# Design review: a minibinder against a Streptomyces DUF7848 protein

The starting design is a helical minibinder of 68 residues, set against a DUF7848 domain-containing protein from Streptomyces.

Starting binder: SPPERKDFILVGAYLILDNPEARREVIRRTRAAGSEEEFRRAVEEAAREYPGDAERIRAMAEEVLRQM

Target, possibly one domain of the full protein: MATPVPVPTRMEIQITGIRAHFAECVTEQDDGEMCDACSSAWDSPVPANAWIRAHADEKGHTKFKKHTEEDVTTFTRPARAK

The predicted pose of the binder on its target:
């Protein structure tokens, strides 16, 4: 019983989900506590930018982070033959 | 999960409305609505009070309702 010769392979990454974009207010408030408010998540950064403008106008807060999250998976495929 | 209602009203207003006075009033009225009927009534009242912004106010309302 012969063992087959392994075909060369390489590990690949594929994005499998919708990118999630959201904003976080990281402003330290007057009482020393962080705001920590987070926006909802959208499949585009544009609504998160609007949330930042709205939050800044309502609260007078000035420090923010924008977040992007992506789900990925790995898979193997044969390396190119010949 | 879909965005919370408070977030898509604020976001819709800031993306679509360019008159700060109309934007503030639209946000105030639509946040107070407890049903789709009340929301639509608030939108039409704001459009009537700000006729120069009415097309944008109605566009904002349809975008918010699409997300709900």

All structures and binding effects here are computed estimates, untested by experiment.

The binder's first helix lies across a target loop and helix. Binder Pro3, Glu4 and Asp7 meet the loop around Ser40. Binder Val11 nestles among target Trp42, Pro47, Ala50 and Trp51, flanked by the binder's Leu10 and Leu15, while binder Tyr14 reaches target Arg53, Ala54 and Asp57. From the binder's second helix, Arg23 sits near target Arg53 and Arg31 pairs with target Glu58.

## 1. E4S and A61G

With E4S and A61G together, computed binding goes up sharply. Binder position 4, in a loop, makes a backbone hydrogen bond to target Ser40 as either glutamate or serine. Position 61, in the fourth helix, has no lasting target contact before or after. The contacts do not explain the gain, and neither swap can be credited alone. Both enter the running best.

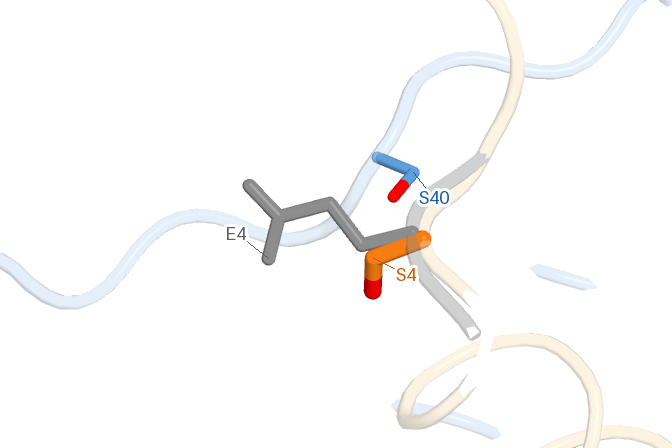
E4S beside target Ser40, with the old side chain gray, the new one orange and the target blue. Each close-up shows one of several predicted models, with close polar atoms joined by dashes; the text follows the consensus of the predictions, so the two can differ.

## 2. Y14N

The Y14N variant is predicted to bind far worse. Binder Tyr14 rests against target Arg53, Ala54 and Asp57, with a hydrogen bond to Asp57 and a backbone one to Arg53. With asparagine, the binder cannot be placed reliably. The shorter amide probably cannot cover the surface that the ring spans.

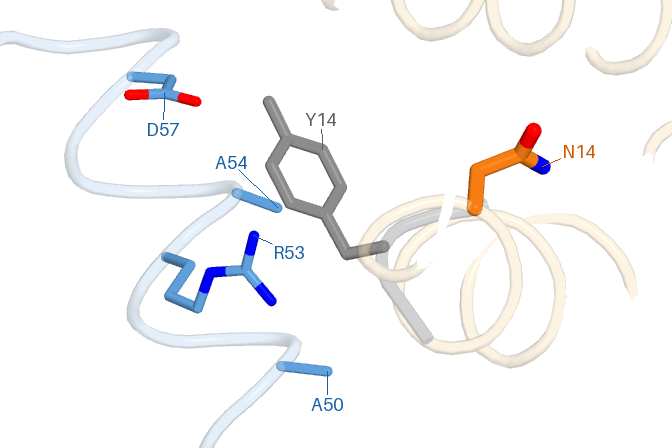
Y14N laid onto the earlier pose, with target Ala50, Arg53, Ala54 and Asp57.

## 3. Y14D

Y14D makes predicted affinity much lower. The aspartate touches target Ala50 and forms a salt bridge with Arg53, while binder Arg24 gains one with target Asp57. However, position 14 loses its contacts with target Ala54 and Asp57. The new charge pairs apparently do not repay the loss of the ring and its hydrogen bonding.

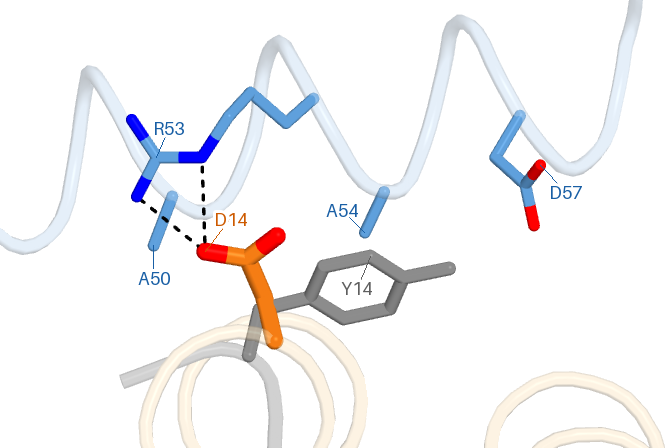
Y14D among target Ala50, Arg53, Ala54 and Asp57.

## 4. S4Y

After S4Y, the modelled interface deteriorates. Tyrosine only grazes target Ser40, and the backbone hydrogen bond disappears. Binder Pro3 also leaves target Ser40 and Trp42, and binder Arg23 loses the salt bridge to target Asp57 that it has in the running best. Although binder Asp7 gains packing against target Ser39 and Trp51, the bulky ring seems to displace the binder's loop.

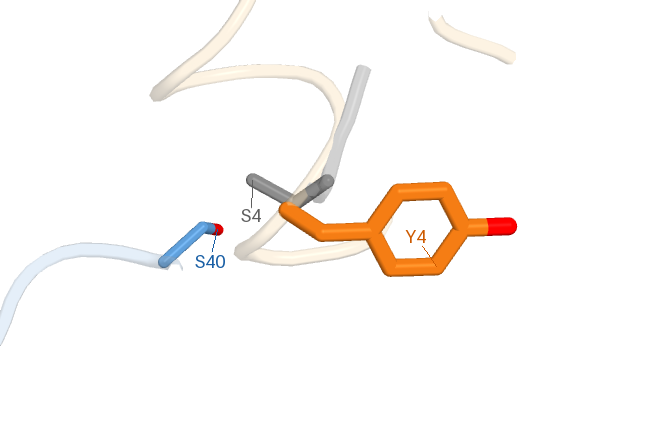
S4Y next to target Ser40.

## 5. D7G

Computed binding goes down steeply with D7G. Binder Asp7 hydrogen-bonds to target Trp51 and to both the side chain and backbone of Ser40, while leaning on Ser40 and Trp42. Glycine has no side chain to accept these bonds and may also loosen the helix. The variant has no dependable modelled position.

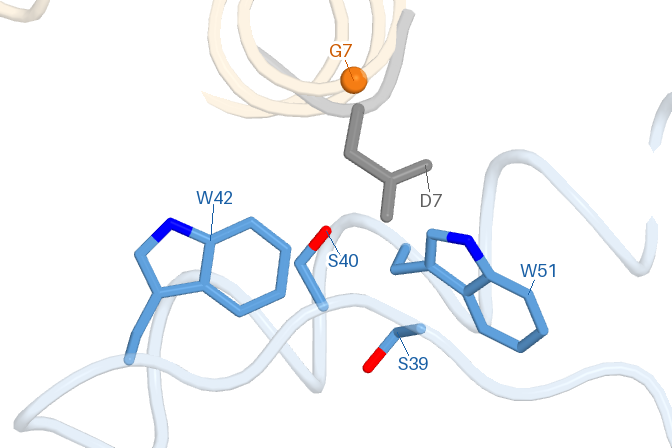
D7G overlaid on the earlier pose, with target Ser39, Ser40, Trp42 and Trp51.

## 6. R23E

R23E gives far lower predicted affinity. Binder Arg23 lies close to the like-charged target Arg53 but also forms a salt bridge with target Asp57. Glutamate might suit the former, yet it would repel the latter. This suggests that pairing with the acid matters more, though the variant's placement is too uncertain to confirm it.

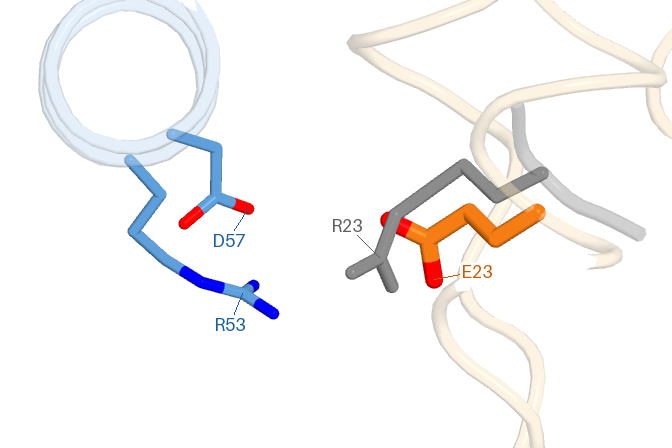
R23E laid onto the earlier pose, near target Arg53 and Asp57.

## 7. P3Q and D7Y

Combining P3Q with D7Y yields a variant predicted to bind much worse. Binder Pro3 and Asp7 both sit against target Ser40 and Trp42, and no trustworthy arrangement emerges once they are replaced. Tyrosine is probably too large for the aspartate's niche, but the effect of losing the proline cannot be separated out.

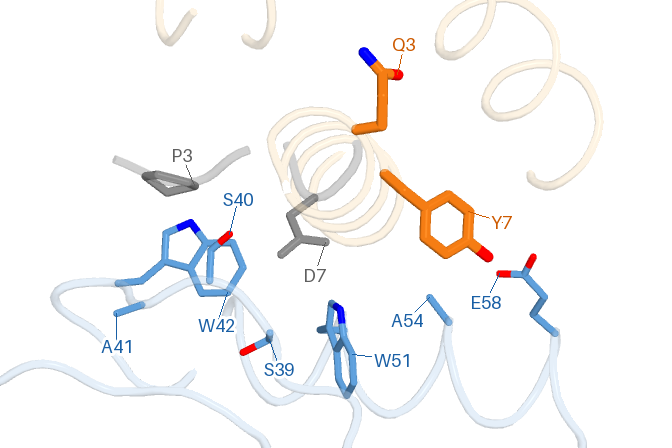
D7Y and P3Q overlaid on the earlier pose, with target residues including Ser40, Trp42 and Trp51.

## 8. D7G and R23K

Under D7G and R23K, computed binding falls a long way. Lysine keeps the charge that binder Arg23 offers target Asp57, while glycine removes the side chain bonded to target Ser40 and Trp51. The new contacts are uncertain. Since D7G alone causes a large loss, this says little about lysine.

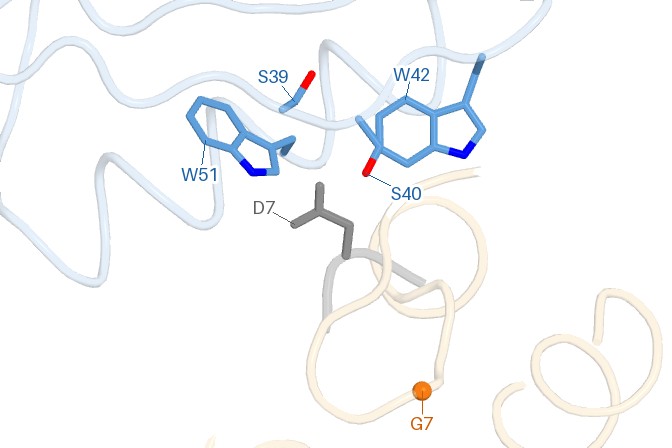
D7G set on the earlier pose, among target Ser39, Ser40, Trp42 and Trp51.

## 9. D7L and Y14H

The modelled interface deteriorates severely with D7L and Y14H, leaving no clear binding geometry. Leucine approximates aspartate's shape, but its side chain cannot hydrogen-bond to target Ser40 or Trp51. Histidine keeps a ring but may fall short of target Asp57. Either swap could be responsible.

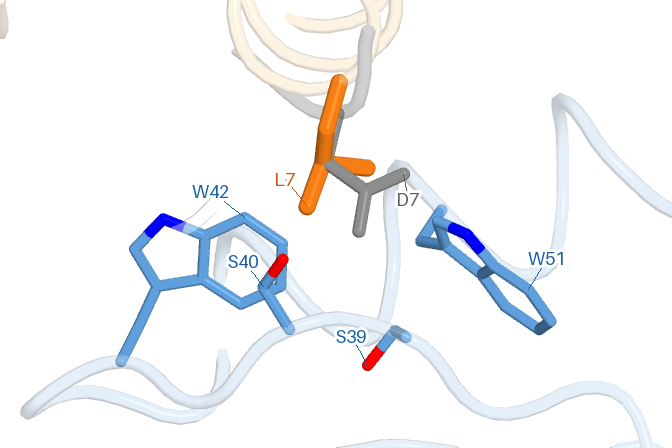
D7L laid onto the earlier pose, with target Ser39, Ser40, Trp42 and Trp51.

## 10. K6R

With K6R, predicted affinity is higher. Lys6, on the binder's first helix, has no persistent target contact, whereas arginine forms a salt bridge with target Glu58. The charge is unchanged, so the gain plausibly comes from arginine's longer reach and its broad guanidinium group, which pairs well with a carboxylate. K6R joins the running best.

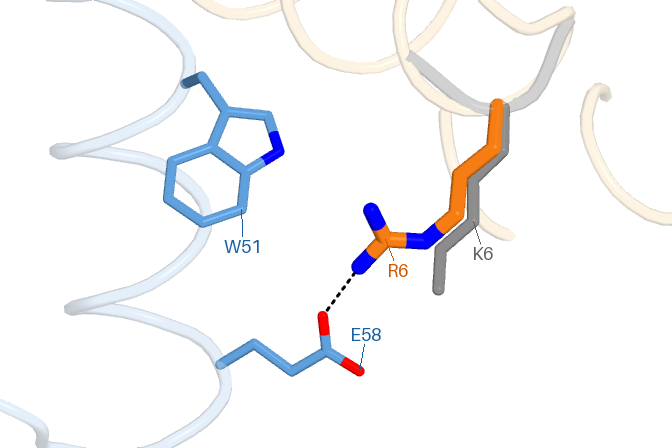
K6R with target Trp51 and Glu58.

## 11. D7A

The D7A variant is predicted to bind far worse than the running best, and its placement is unresolved. Alanine favors helices but cannot supply the hydrogen bonds to target Ser40 and Trp51. Flexibility alone is therefore unlikely to explain the earlier glycine result.

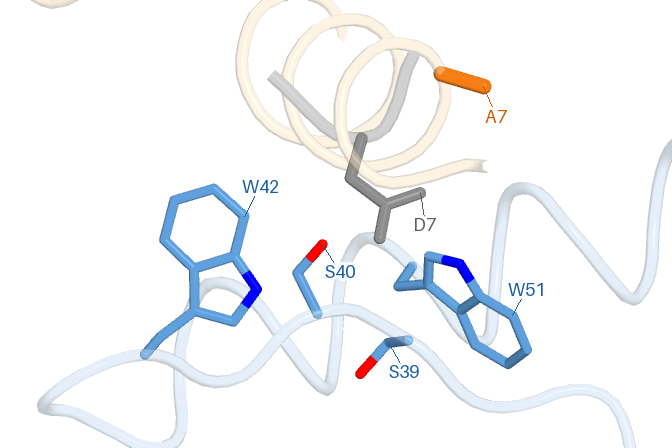
D7A overlaid on the earlier pose, beside target Ser39, Ser40, Trp42 and Trp51.

## 12. L10Q and Y14E

L10Q and Y14E together send computed binding sharply down. In the running best, binder Leu10 covers target Ala54, and binder Tyr14 lies over target Ala50 as well as its original partners. The variant finds no reliable fit. Polar replacements probably suit these alanines poorly, though neither swap is isolated.

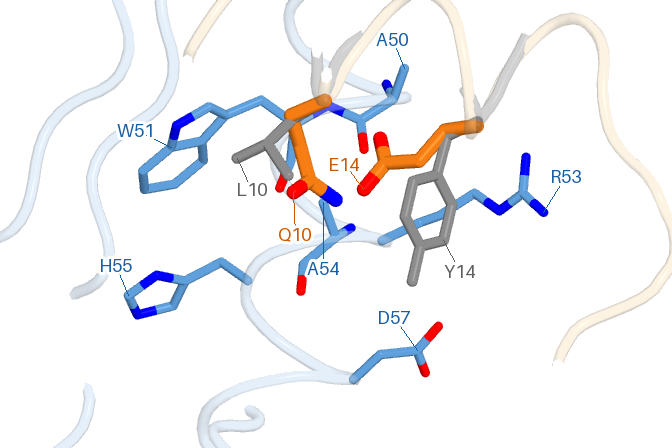
Y14E and L10Q laid onto the earlier pose, with target residues including Ala50, Arg53, Ala54 and Asp57.

## 13. D7V

Predicted affinity is much lower with D7V, and the model cannot settle on a complex. Valine puts a branched, nonpolar group where the binder's carboxylate meets target Ser40 and Trp51. Hydrophobic bulk appears to be no substitute for those hydrogen bonds, even beside tryptophans.

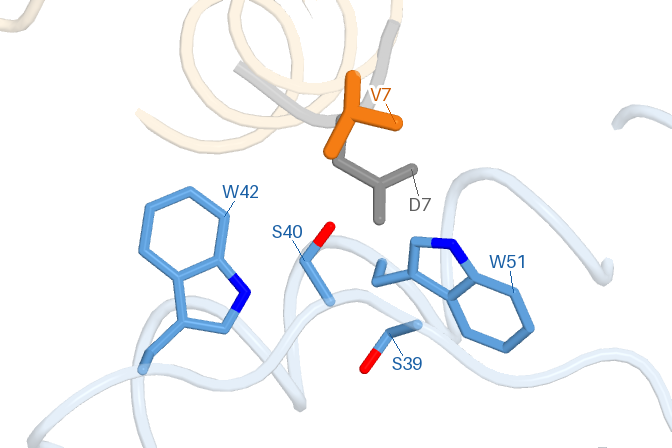
D7V set on the earlier pose, with target Ser39, Ser40, Trp42 and Trp51.

## 14. D7E and Y14E

With D7E and Y14E, the modelled interface deteriorates greatly, and the new contacts cannot be assigned. Glutamate at binder position 7 keeps the charge but may overshoot target Ser40 and Trp51. At position 14 it removes the ring and could bring an acid near target Asp57. Whether D7E alone is tolerated stays open.

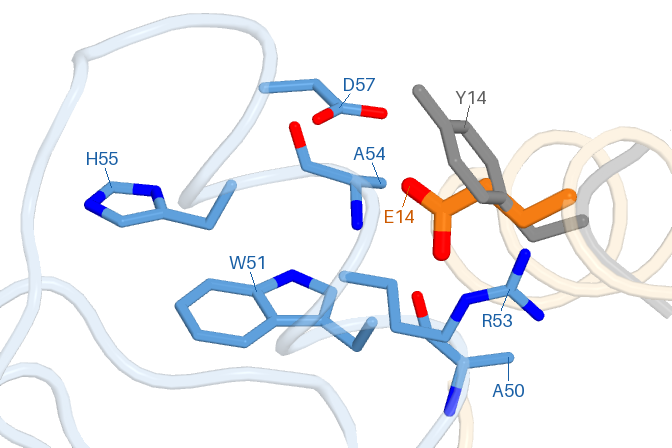
Y14E overlaid on the earlier pose, with target residues including Ala50, Arg53, Ala54 and Asp57.

## 15. S4G and Y14M

A variant carrying S4G and Y14M is predicted to bind much worse and has no well-defined position. Glycine could keep the backbone bond to target Ser40 but may make the binder's loop too mobile. Methionine is hydrophobic, yet lacks tyrosine's flat face and a hydroxyl to offer target Asp57. Their separate shares are unknown.

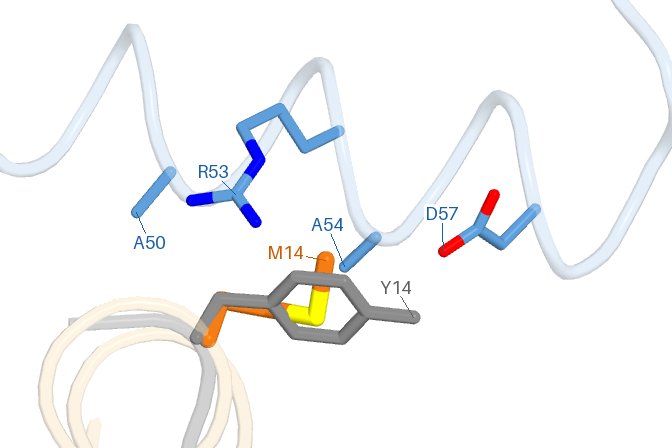
Y14M laid onto the earlier pose, among target Ala50, Arg53, Ala54 and Asp57.

## 16. S4Y

S4Y, now on the design containing K6R, makes predicted affinity far lower. Binder Ser4 holds its backbone bond to target Ser40, whereas tyrosine this time leaves the whole placement in doubt. Both tests of this swap are consistent with too little room for a large ring.

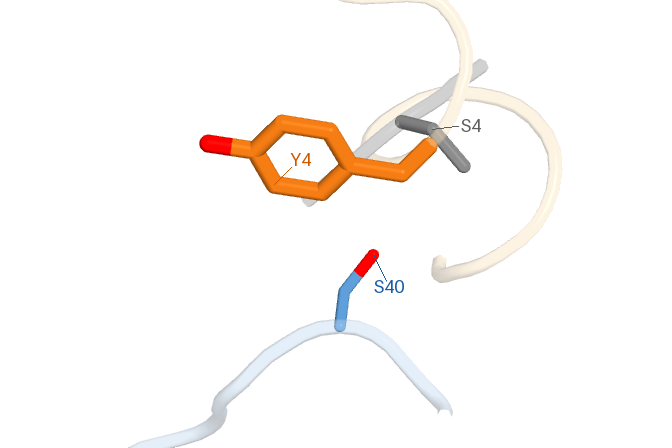
S4Y overlaid on the earlier pose, next to target Ser40.

## 17. D18S

Computed binding drops steeply with D18S. Neither residue at this binder loop position makes sustained contact with the target, but binder Tyr14 loses its packing against target Ala50. Aspartate may help shape the turn after the first helix, although the contacts alone do not account for so large a loss.

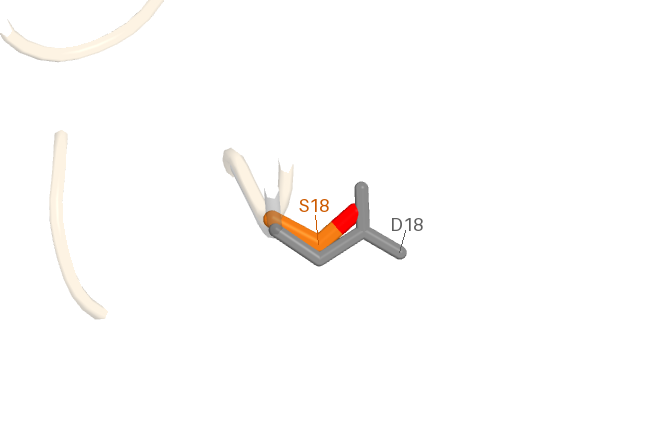
D18S, with no target residue near enough to be drawn.

## 18. F8L

The modelled interface improves with F8L. Phe8, on the binder's first helix, only brushes target Trp42, and leucine makes no regular contact at all. Neighboring binder Asp7, however, gains packing against target Trp51, so the smaller side chain may let the helix settle closer. F8L is carried forward.

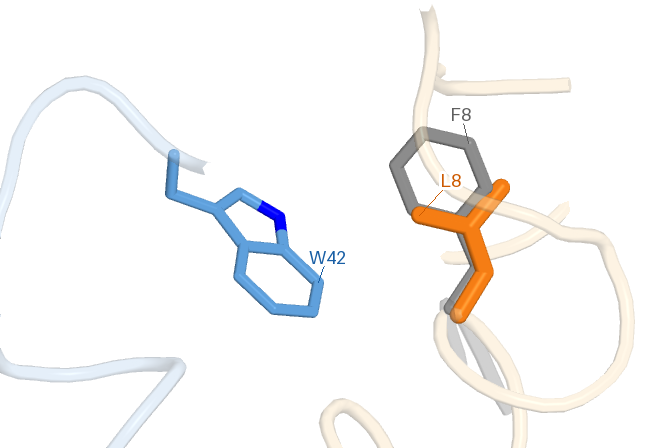
F8L near target Trp42.

## The best design and what the target wants

The best design carries E4S, K6R, F8L and A61G. It is predicted to bind far better than the start, and its interface is modelled with confidence.

Final binder: SPPSRRDLILVGAYLILDNPEARREVIRRTRAAGSEEEFRRAVEEAAREYPGDAERIRAMGEEVLRQM

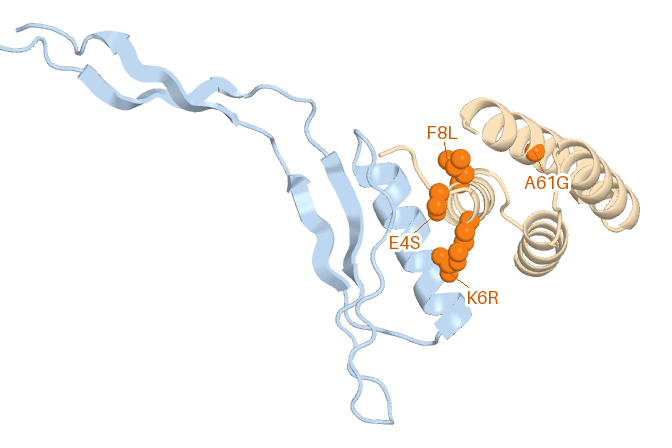
The whole final complex, with the target pale blue, the binder pale orange and side chains that differ from the start as orange spheres.

The predictions favor a binder helix anchored by Asp7 and Tyr14. Position 7 appears to need a compact hydrogen-bond acceptor for target Ser40 and Trp51. Position 14 appears to need an aromatic ring that covers the target helix and donates a hydrogen bond to Asp57. Nonpolar binder residues fill the surface around them: Leu10 on target Ala54, Val11 against the target's tryptophans, and Leu15 on target Val46 and Ala50. None of these three is varied alone.

At the edges, the models favor arginines facing the target's acids, with binder Arg6 and Arg31 at Glu58 and binder Arg23 at Asp57. Within the binder, they also favor serine over tyrosine at position 4, leucine over phenylalanine at 8, and keeping Asp18. They argue against replacing either anchor, crowding target Ser40 with a ring, or reversing the charge at binder position 23.